# Mutations in a minibinder against a Kocuria GntR regulator

The target is a GntR family transcriptional regulator from Kocuria.

Target sequence: MTPRQDGRPIFMVLADQIADDILQGNYPVDSAVPSTNELAAFYRINPATAGKALGRLVDQGVVERRRGIGTFVAADGPDILRAQRREAFHEDFIQPAVAEARRLGLTLDDMVALIRKVSP

Starting minibinder: SALEAMEEAQEEFDELIEDAEQYEPNEEPYDILSKAGKLYEDIYDDRDDPEMLEKYAEQWLELAREFREYLARKAAEQ

Predicted complex (target, then binder):
């Protein structure tokens, strides 16, 4: 179903997919996310792998446990995710774009012009 | 500490299943993995309870034993 992508462990890929759903509003603040076993059934993966993915999100403070009830999107979960993504933005997107631009002979002015074409 | 002992037992199980992929529901290894999935959630309910952390450590060790027995049976099929 969901094979290992870009060499990362499957539990990290799954955690990122759940985080994307939270940022998109598919799991609103204070709503329940699926349990480990529900995620395993849905993604057709090892339940231990699904559990590791949820555990990662709990460790990050994105979701929180409510004893005997389930796992819920934390009040500041989306803000935590946005802050983490902004911090990584330079390394994950800007550095690779600059490296490719250098290989293609693009100048800084060329890159700025391209960025302006896709900006609203 | 009880938390450290629980985390060591969890890591032993994690290493044992590191290459586990997909398993069909109702197959033997799936039952073991399903219990592990629930345990990953339950440990966060009791992170400040040493008695419960000791019980969780025992559960991780039992799951590791069960999975090793499964692997031994699979190897014997070769």
């Amino acid at each position: 179903m969901t094979p290992r992508q870009d060499g990362r462990p499957i539990f990290m890929v799954l955690a990122d997919q759940i985080a994307d759903d939270i940022l998109q509003g598919n799991y609103p603040v204070d709503s329940a996310v699926p349990s480990t076993n529900e995620l395993a059934a849905f993604y057709r993966i090892n339940p231990a792998t699904a559990g590791k993915a949820l555990g990662r999100l709990v460790d990050q403070g994105v979701v929180e446990r409510r004893r005997g009830i389930g796992t819920f999107v934390a009040a500041d979960g989306p803000d935590i995710l946005r802050a983490q993504r902004r911090e990584a933005f330079h390394e994950d997107f800007i550095q690779p774009a600059v490296a490719e631009a250098r290989r293609l002979g693009l100048t800084l002015d060329d890159m700025v012009a391209l960025i302006r074409k896709v900006s609203p | 500490s009880a938390l450290e002992a629980m985390e060591e037992a969890q890591e032993e199980f994690d290493e044992l299943i590191e290459d586990a992929e997909q398993y069909e529901p109702n197959e033997e290894p799936y039952d073991i993995l399903s219990k592990a999935g629930k345990l990953y959630e339950d440990i966060y309910d009791d992170r400040d309870d040493p008695e419960m952390l000791e019980k969780y450590a025992e559960q991780w060790l039992e799951l590791a034993r069960e999975f090793r027995e499964y692997l031994a049976r699979k190897a014997a099929e070769q």

Every structure and every change in binding described here is computed, not measured.

1. S34T with Y40Q is predicted to be affinity-reducing. In the binder's second helix, Ser34 hydrogen-bonds to target Asn37, and Tyr40 lies against target Ala48, Gly51 and Lys52. The mutant cannot be placed reliably. Losing the broad aromatic face may matter, but the two mutations are not separated.

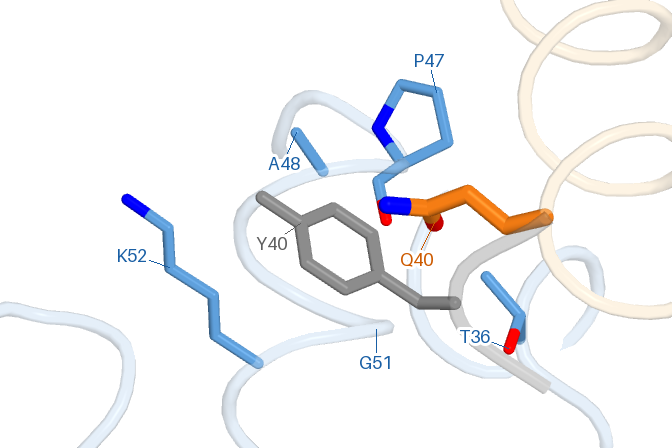
Y40Q beside target Ala48, Gly51 and Lys52, with the old side chain gray, the new one orange and target residues blue. Only one of the repeated predictions is pictured each time, with dashes for its possible hydrogen bonds; some don't hold up in repeat predictions, and the text doesn't count them.

2. The F13Y mutant is modelled as a worse binder than the running best, still the starting design. Binder Phe13, in the first helix, makes no steady target contact, and the mutant's binding position is uncertain, so contacts do not explain the cost of the added hydroxyl.

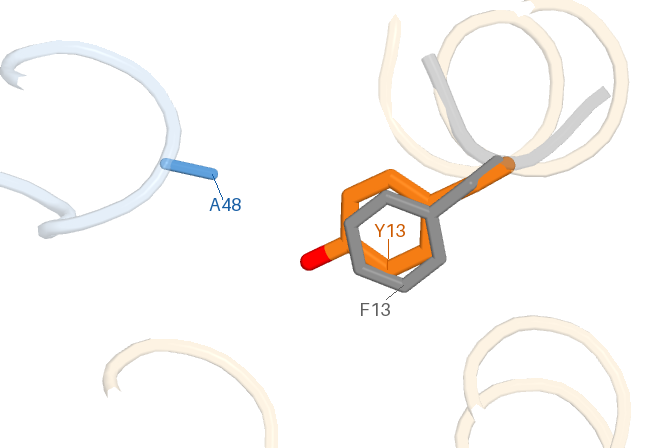
F13Y, overlaid on the earlier pose, near target Ala48.

3. With F13I and L33R present, the binder's hold is expected to loosen greatly. Binder Leu33, in the second helix, rests against target Asn46 and Pro47. A long, charged arginine may suit that surface poorly, although no dependable complex emerges and F13I could also contribute.

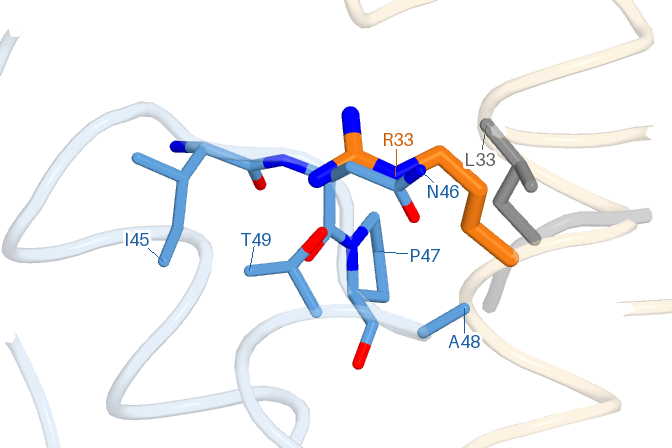
L33R, overlaid on the earlier pose, near target Asn46, Pro47 and Ala48.

4. For S34A with D45T, the predicted call is no real difference. Binder residue 34 trades its hydrogen bond to target Asn37 for packing on Pro47. Binder Asp45 forms a salt bridge with target Arg65 and contacts Arg67, whereas threonine only grazes them. The binder shifts, and new contacts, including its Leu33 with target Ala48, may compensate. Neither mutation is kept.

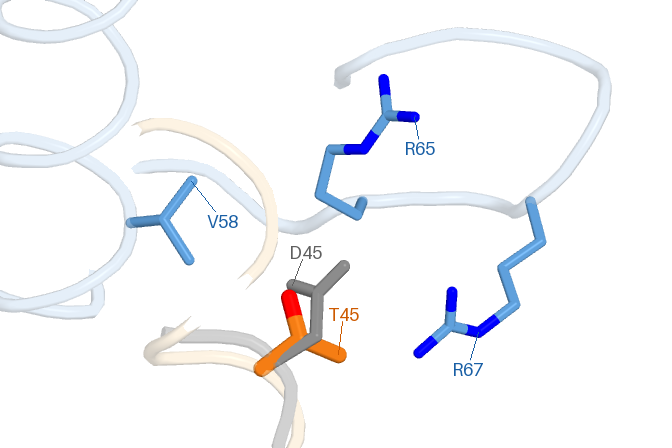
D45T near target Val58, Arg65 and Arg67, with the old binder overlaid on the new pose.

5. With E21R and L33I, predicted binding ranks far below the running best. Originally, binder loop residue Glu21 shares a main-chain hydrogen bond with target Asn46, against which binder Leu33 also packs. Reversing a charge and moving a branch nearer the backbone could each disturb this patch, but the mutant has no trustworthy pose to show how.

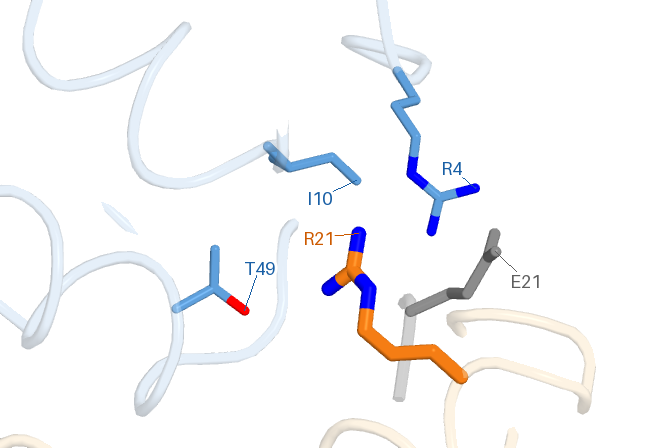
E21R, overlaid on the earlier pose, near target Arg4, Ile10 and Thr49.

6. When L33F is applied, modelled binding persists about unchanged. The binder's new ring keeps leucine's packing on target Asn46 but not on Pro47. A larger hydrophobic residue seems tolerated without benefit, and leucine stays.

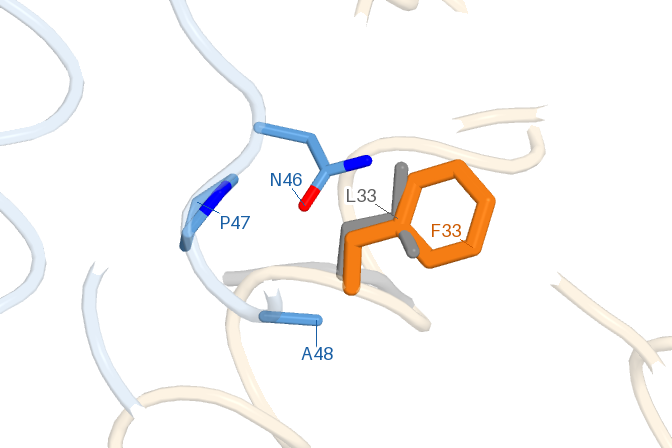
L33F beside target Asn46, Pro47 and Ala48.

7. Q22Y is predicted to be affinity-enhancing. In the binder's loop, Gln22 hydrogen-bonds to the backbone of target Arg44; tyrosine instead packs against Arg44 and Ile45, whose hydrocarbon portions plausibly suit a ring. The pose shifts, adding backbone hydrogen bonds from binder Glu18 to target Asn46 and from binder Asp19 to target Asn46 and Thr49, while binder Glu41 loses contacts with target Thr36. This mutant becomes the running best.

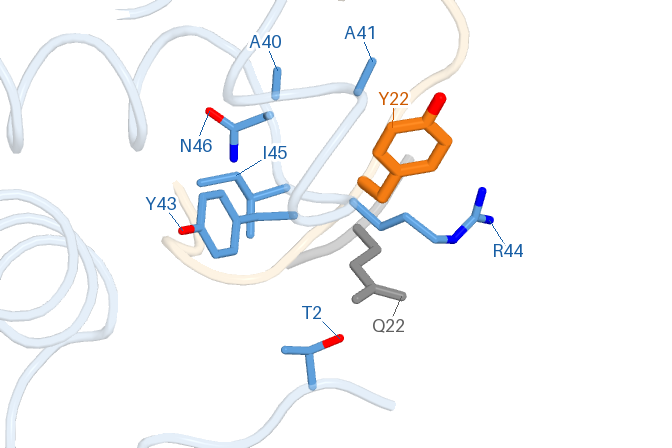
Q22Y beside target Arg44, Ile45 and Asn46.

8. The mutant carrying A20V and S34A is computed to be a worse binder than the running best. Binder loop residue 20 only brushes the target as either alanine or valine, while binder Ala34 lacks the hydroxyl to bond with target Asn37. The backbone bonds of binder Glu18 and Asp19 also disappear. Either loss may contribute.

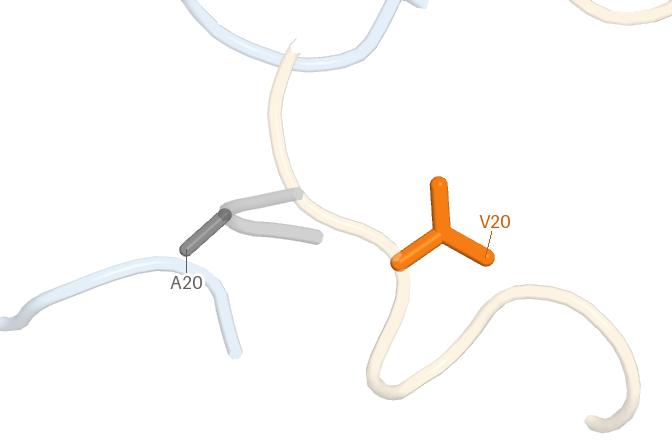
A20V, with the old binder overlaid on the new pose.

9. Provided D14E and E21D are present, the binder's hold is predicted to loosen. In the binder's first helix, Glu14 preserves aspartate's salt bridge to target Lys52. Binder Asp21, however, loses the backbone hydrogen bonds to target Asn46, and those of binder Glu18 and Asp19 go too, suggesting that the cost lies around the loop.

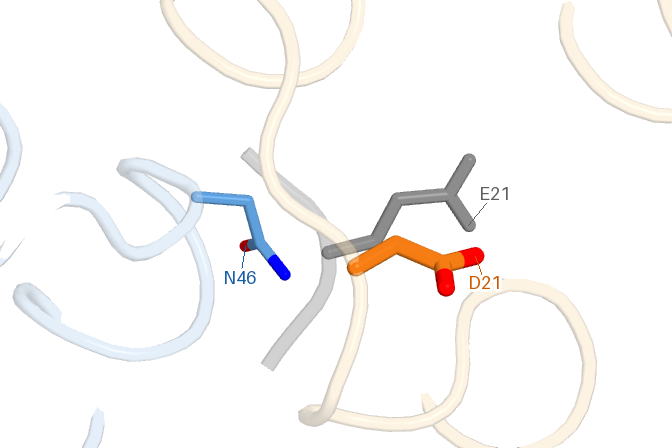
E21D beside target Asn46.

10. For Y23S with Y44H, the computed call is essentially no difference. Binder loop residue 23 exchanges packing on target Asn46 for a backbone hydrogen bond. In the second helix, binder Tyr44 covers target Gly55, Val58 and Asp59; the smaller histidine packs on Val58 and hydrogen-bonds to Asp59. Polar contacts may offset the lost packing. Neither mutation is carried forward.

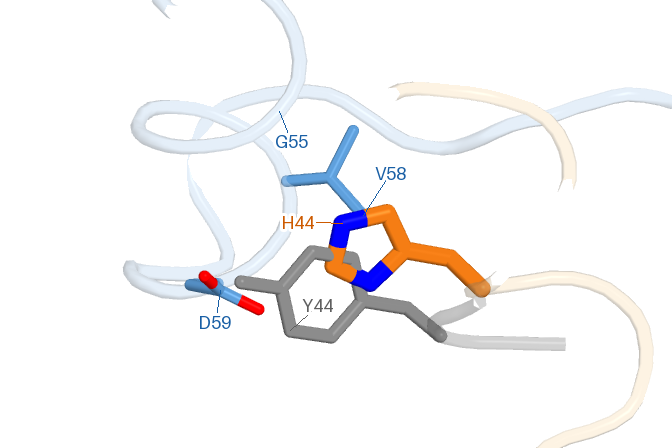
Y44H beside target Gly55, Val58 and Asp59.

11. With I17W and Y22W, the binder is expected to rank below the running best. In its first helix, Ile17 skims target Ala48 and Lys52, whereas tryptophan packs on both and on Asn46 and Thr49. Binder Trp22 retains tyrosine's packing partners, but binder Tyr30 loses its hold on target Asn37. Extra bulk may gain local contact at the expense of fit elsewhere.

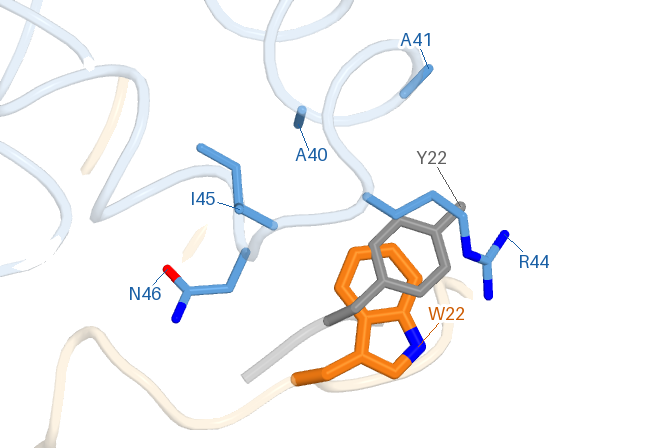
Y22W beside target Arg44, Ile45 and Asn46.

12. When E21G and Y23V are applied, binding is predicted to strengthen. Binder Gly21 keeps part of glutamate's backbone bonding to target Asn46, while binder Val23 makes lighter contact there than tyrosine. New hydrogen bonds join binder Ala20 to target Asn46 and binder Tyr56 to target Arg67, as those of binder Glu18 and Asp19 vanish. Glycine's flexibility may help the loop settle, though its effect is not isolated. Both mutations enter the running best.

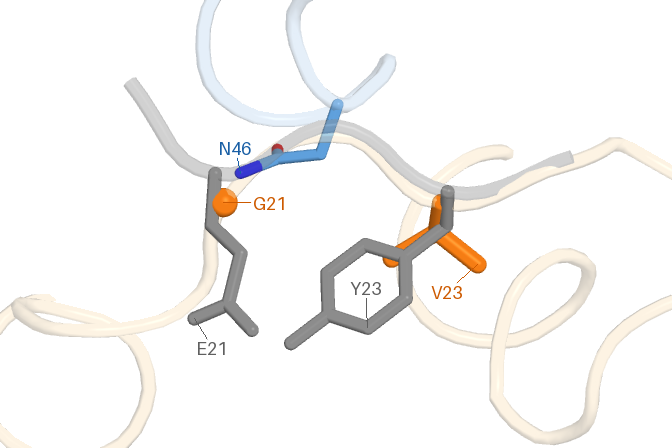
E21G and Y23V beside target Asn46.

13. G21Q with V23L is predicted to be strongly affinity-reducing. Binder residue 21 leaves target Asn46 for Pro3, and binder Leu23 finds no steady partner. In the shifted pose, binder Tyr22 also comes off target Arg44 and Ile45. The larger pair seems unable to sustain this loop arrangement.

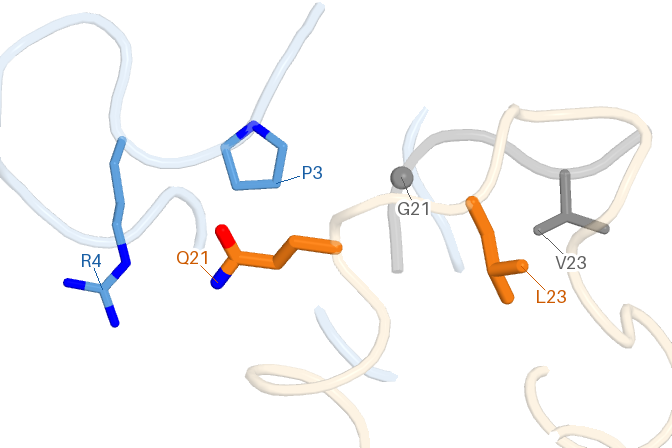
G21Q and V23L near target Pro3 and Arg4, with the old binder overlaid on the new pose.

14. The mutant carrying A20V and R47L is modelled as a better binder than the running best, and replaces it. Binder Val20 keeps alanine's backbone bond to target Asn46 and adds packing, while binder Gly21, Tyr22 and Val23 gain contacts. In the loop after the second helix, binder Leu47 gives up arginine's salt bridge to target Asp59. A snugger fit around Asn46 may outweigh that loss, but A20V also appears in unsuccessful mutant 8, so any benefit may depend on its surroundings.

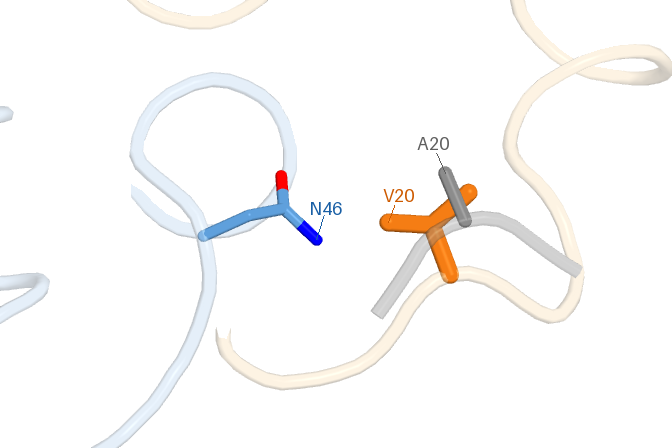
A20V beside target Asn46.

15. With G37F and Y44V present, the binder's hold is expected to loosen sharply. Binder Gly37, in the second helix, lightly touches target Thr36, Pro47, Ala48 and Gly51, probably leaving little room for a ring. Valine cannot match binder Tyr44's reach or its hydrogen bonding to target Gly55 and Asp59. Without a reliable pose, either explanation remains tentative.

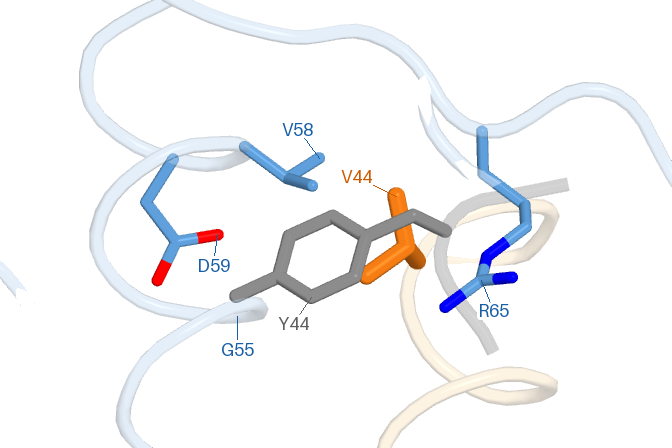
Y44V near target Gly55, Val58 and Asp59.

16. For D14L, the predicted call is worse. Binder Leu14 still packs against target Lys52 but cannot form aspartate's salt bridge. Since this mutation stands alone, it suggests that charge pairing matters here beyond simple contact.

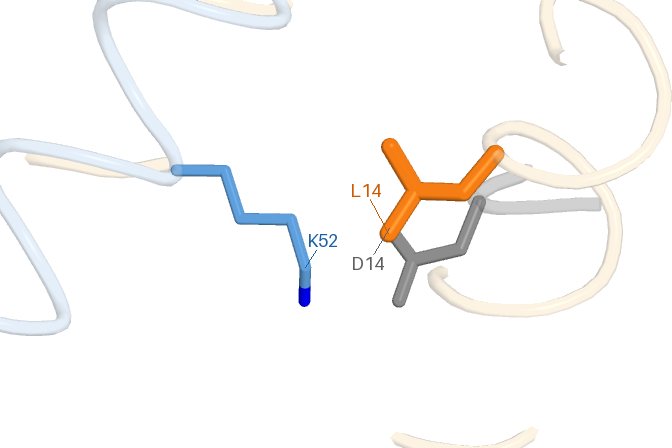
D14L beside target Lys52.

17. With L33I and Y44E, computed binding ranks far below the running best. Binder Glu44 replaces tyrosine's packing and hydrogen bonds with a negative charge near target Asp59, a probable repulsion. Binder Ile33 packs on target Asn46 and Pro47 but loses leucine's packing and main-chain bond with Ala48, and the binder's loop sheds contacts. Both mutations may contribute.

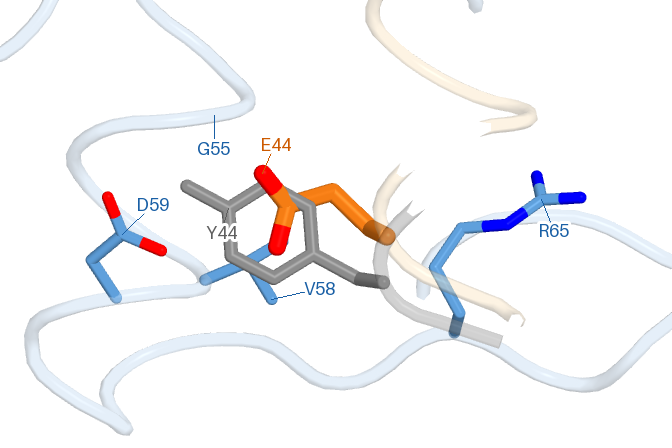
Y44E near target Gly55, Val58 and Asp59.

The overall best is mutant 14, which differs from the start by A20V, E21G, Q22Y, Y23V and R47L. It is predicted to bind far better than the starting design, with a confidently modelled interface.

Final sequence: SALEAMEEAQEEFDELIEDVGYVEPNEEPYDILSKAGKLYEDIYDDLDDPEMLEKYAEQWLELAREFREYLARKAAEQ

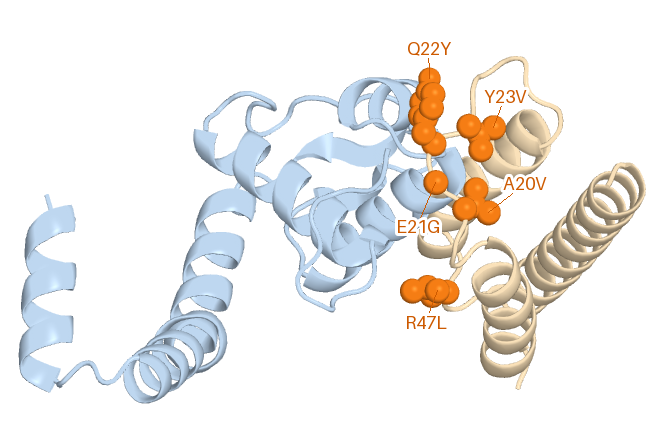
The final complex, with the target pale blue, the binder pale orange and side chains that differ from the start as orange spheres.

The predictions favor a binder loop whose backbone hydrogen-bonds to target Asn46, with compact valines at 20 and 23, glycine at 21, and Tyr22 against target Arg44 and Ile45. Of these, only the tyrosine's benefit is shown in isolation.

Along the second helix, they favor a hydrophobic leucine or phenylalanine at 33, hydrogen bonds from Tyr30 and Ser34 to target Asn37, a small Gly37, and aromatic Tyr40 over target Ala48, Gly51 and Lys52. Position 44 suits a ring that can pack on target Val58 and hydrogen-bond to Asp59. Acidic residues complete the interface: binder Asp14 meets target Lys52, and binder Glu41, Asp42, Asp45 and Asp46 meet target Arg65 and Arg67, although Asp45 appears replaceable.

The predictions disfavor tyrosine at binder position 13 and loss of the charge at 14. On the weaker evidence of paired mutations, they also argue against replacing Gly21 with a larger residue, arginine or isoleucine at 33, bulk at 17 or 37, glutamine at 40, and a short aliphatic or acidic side chain at 44.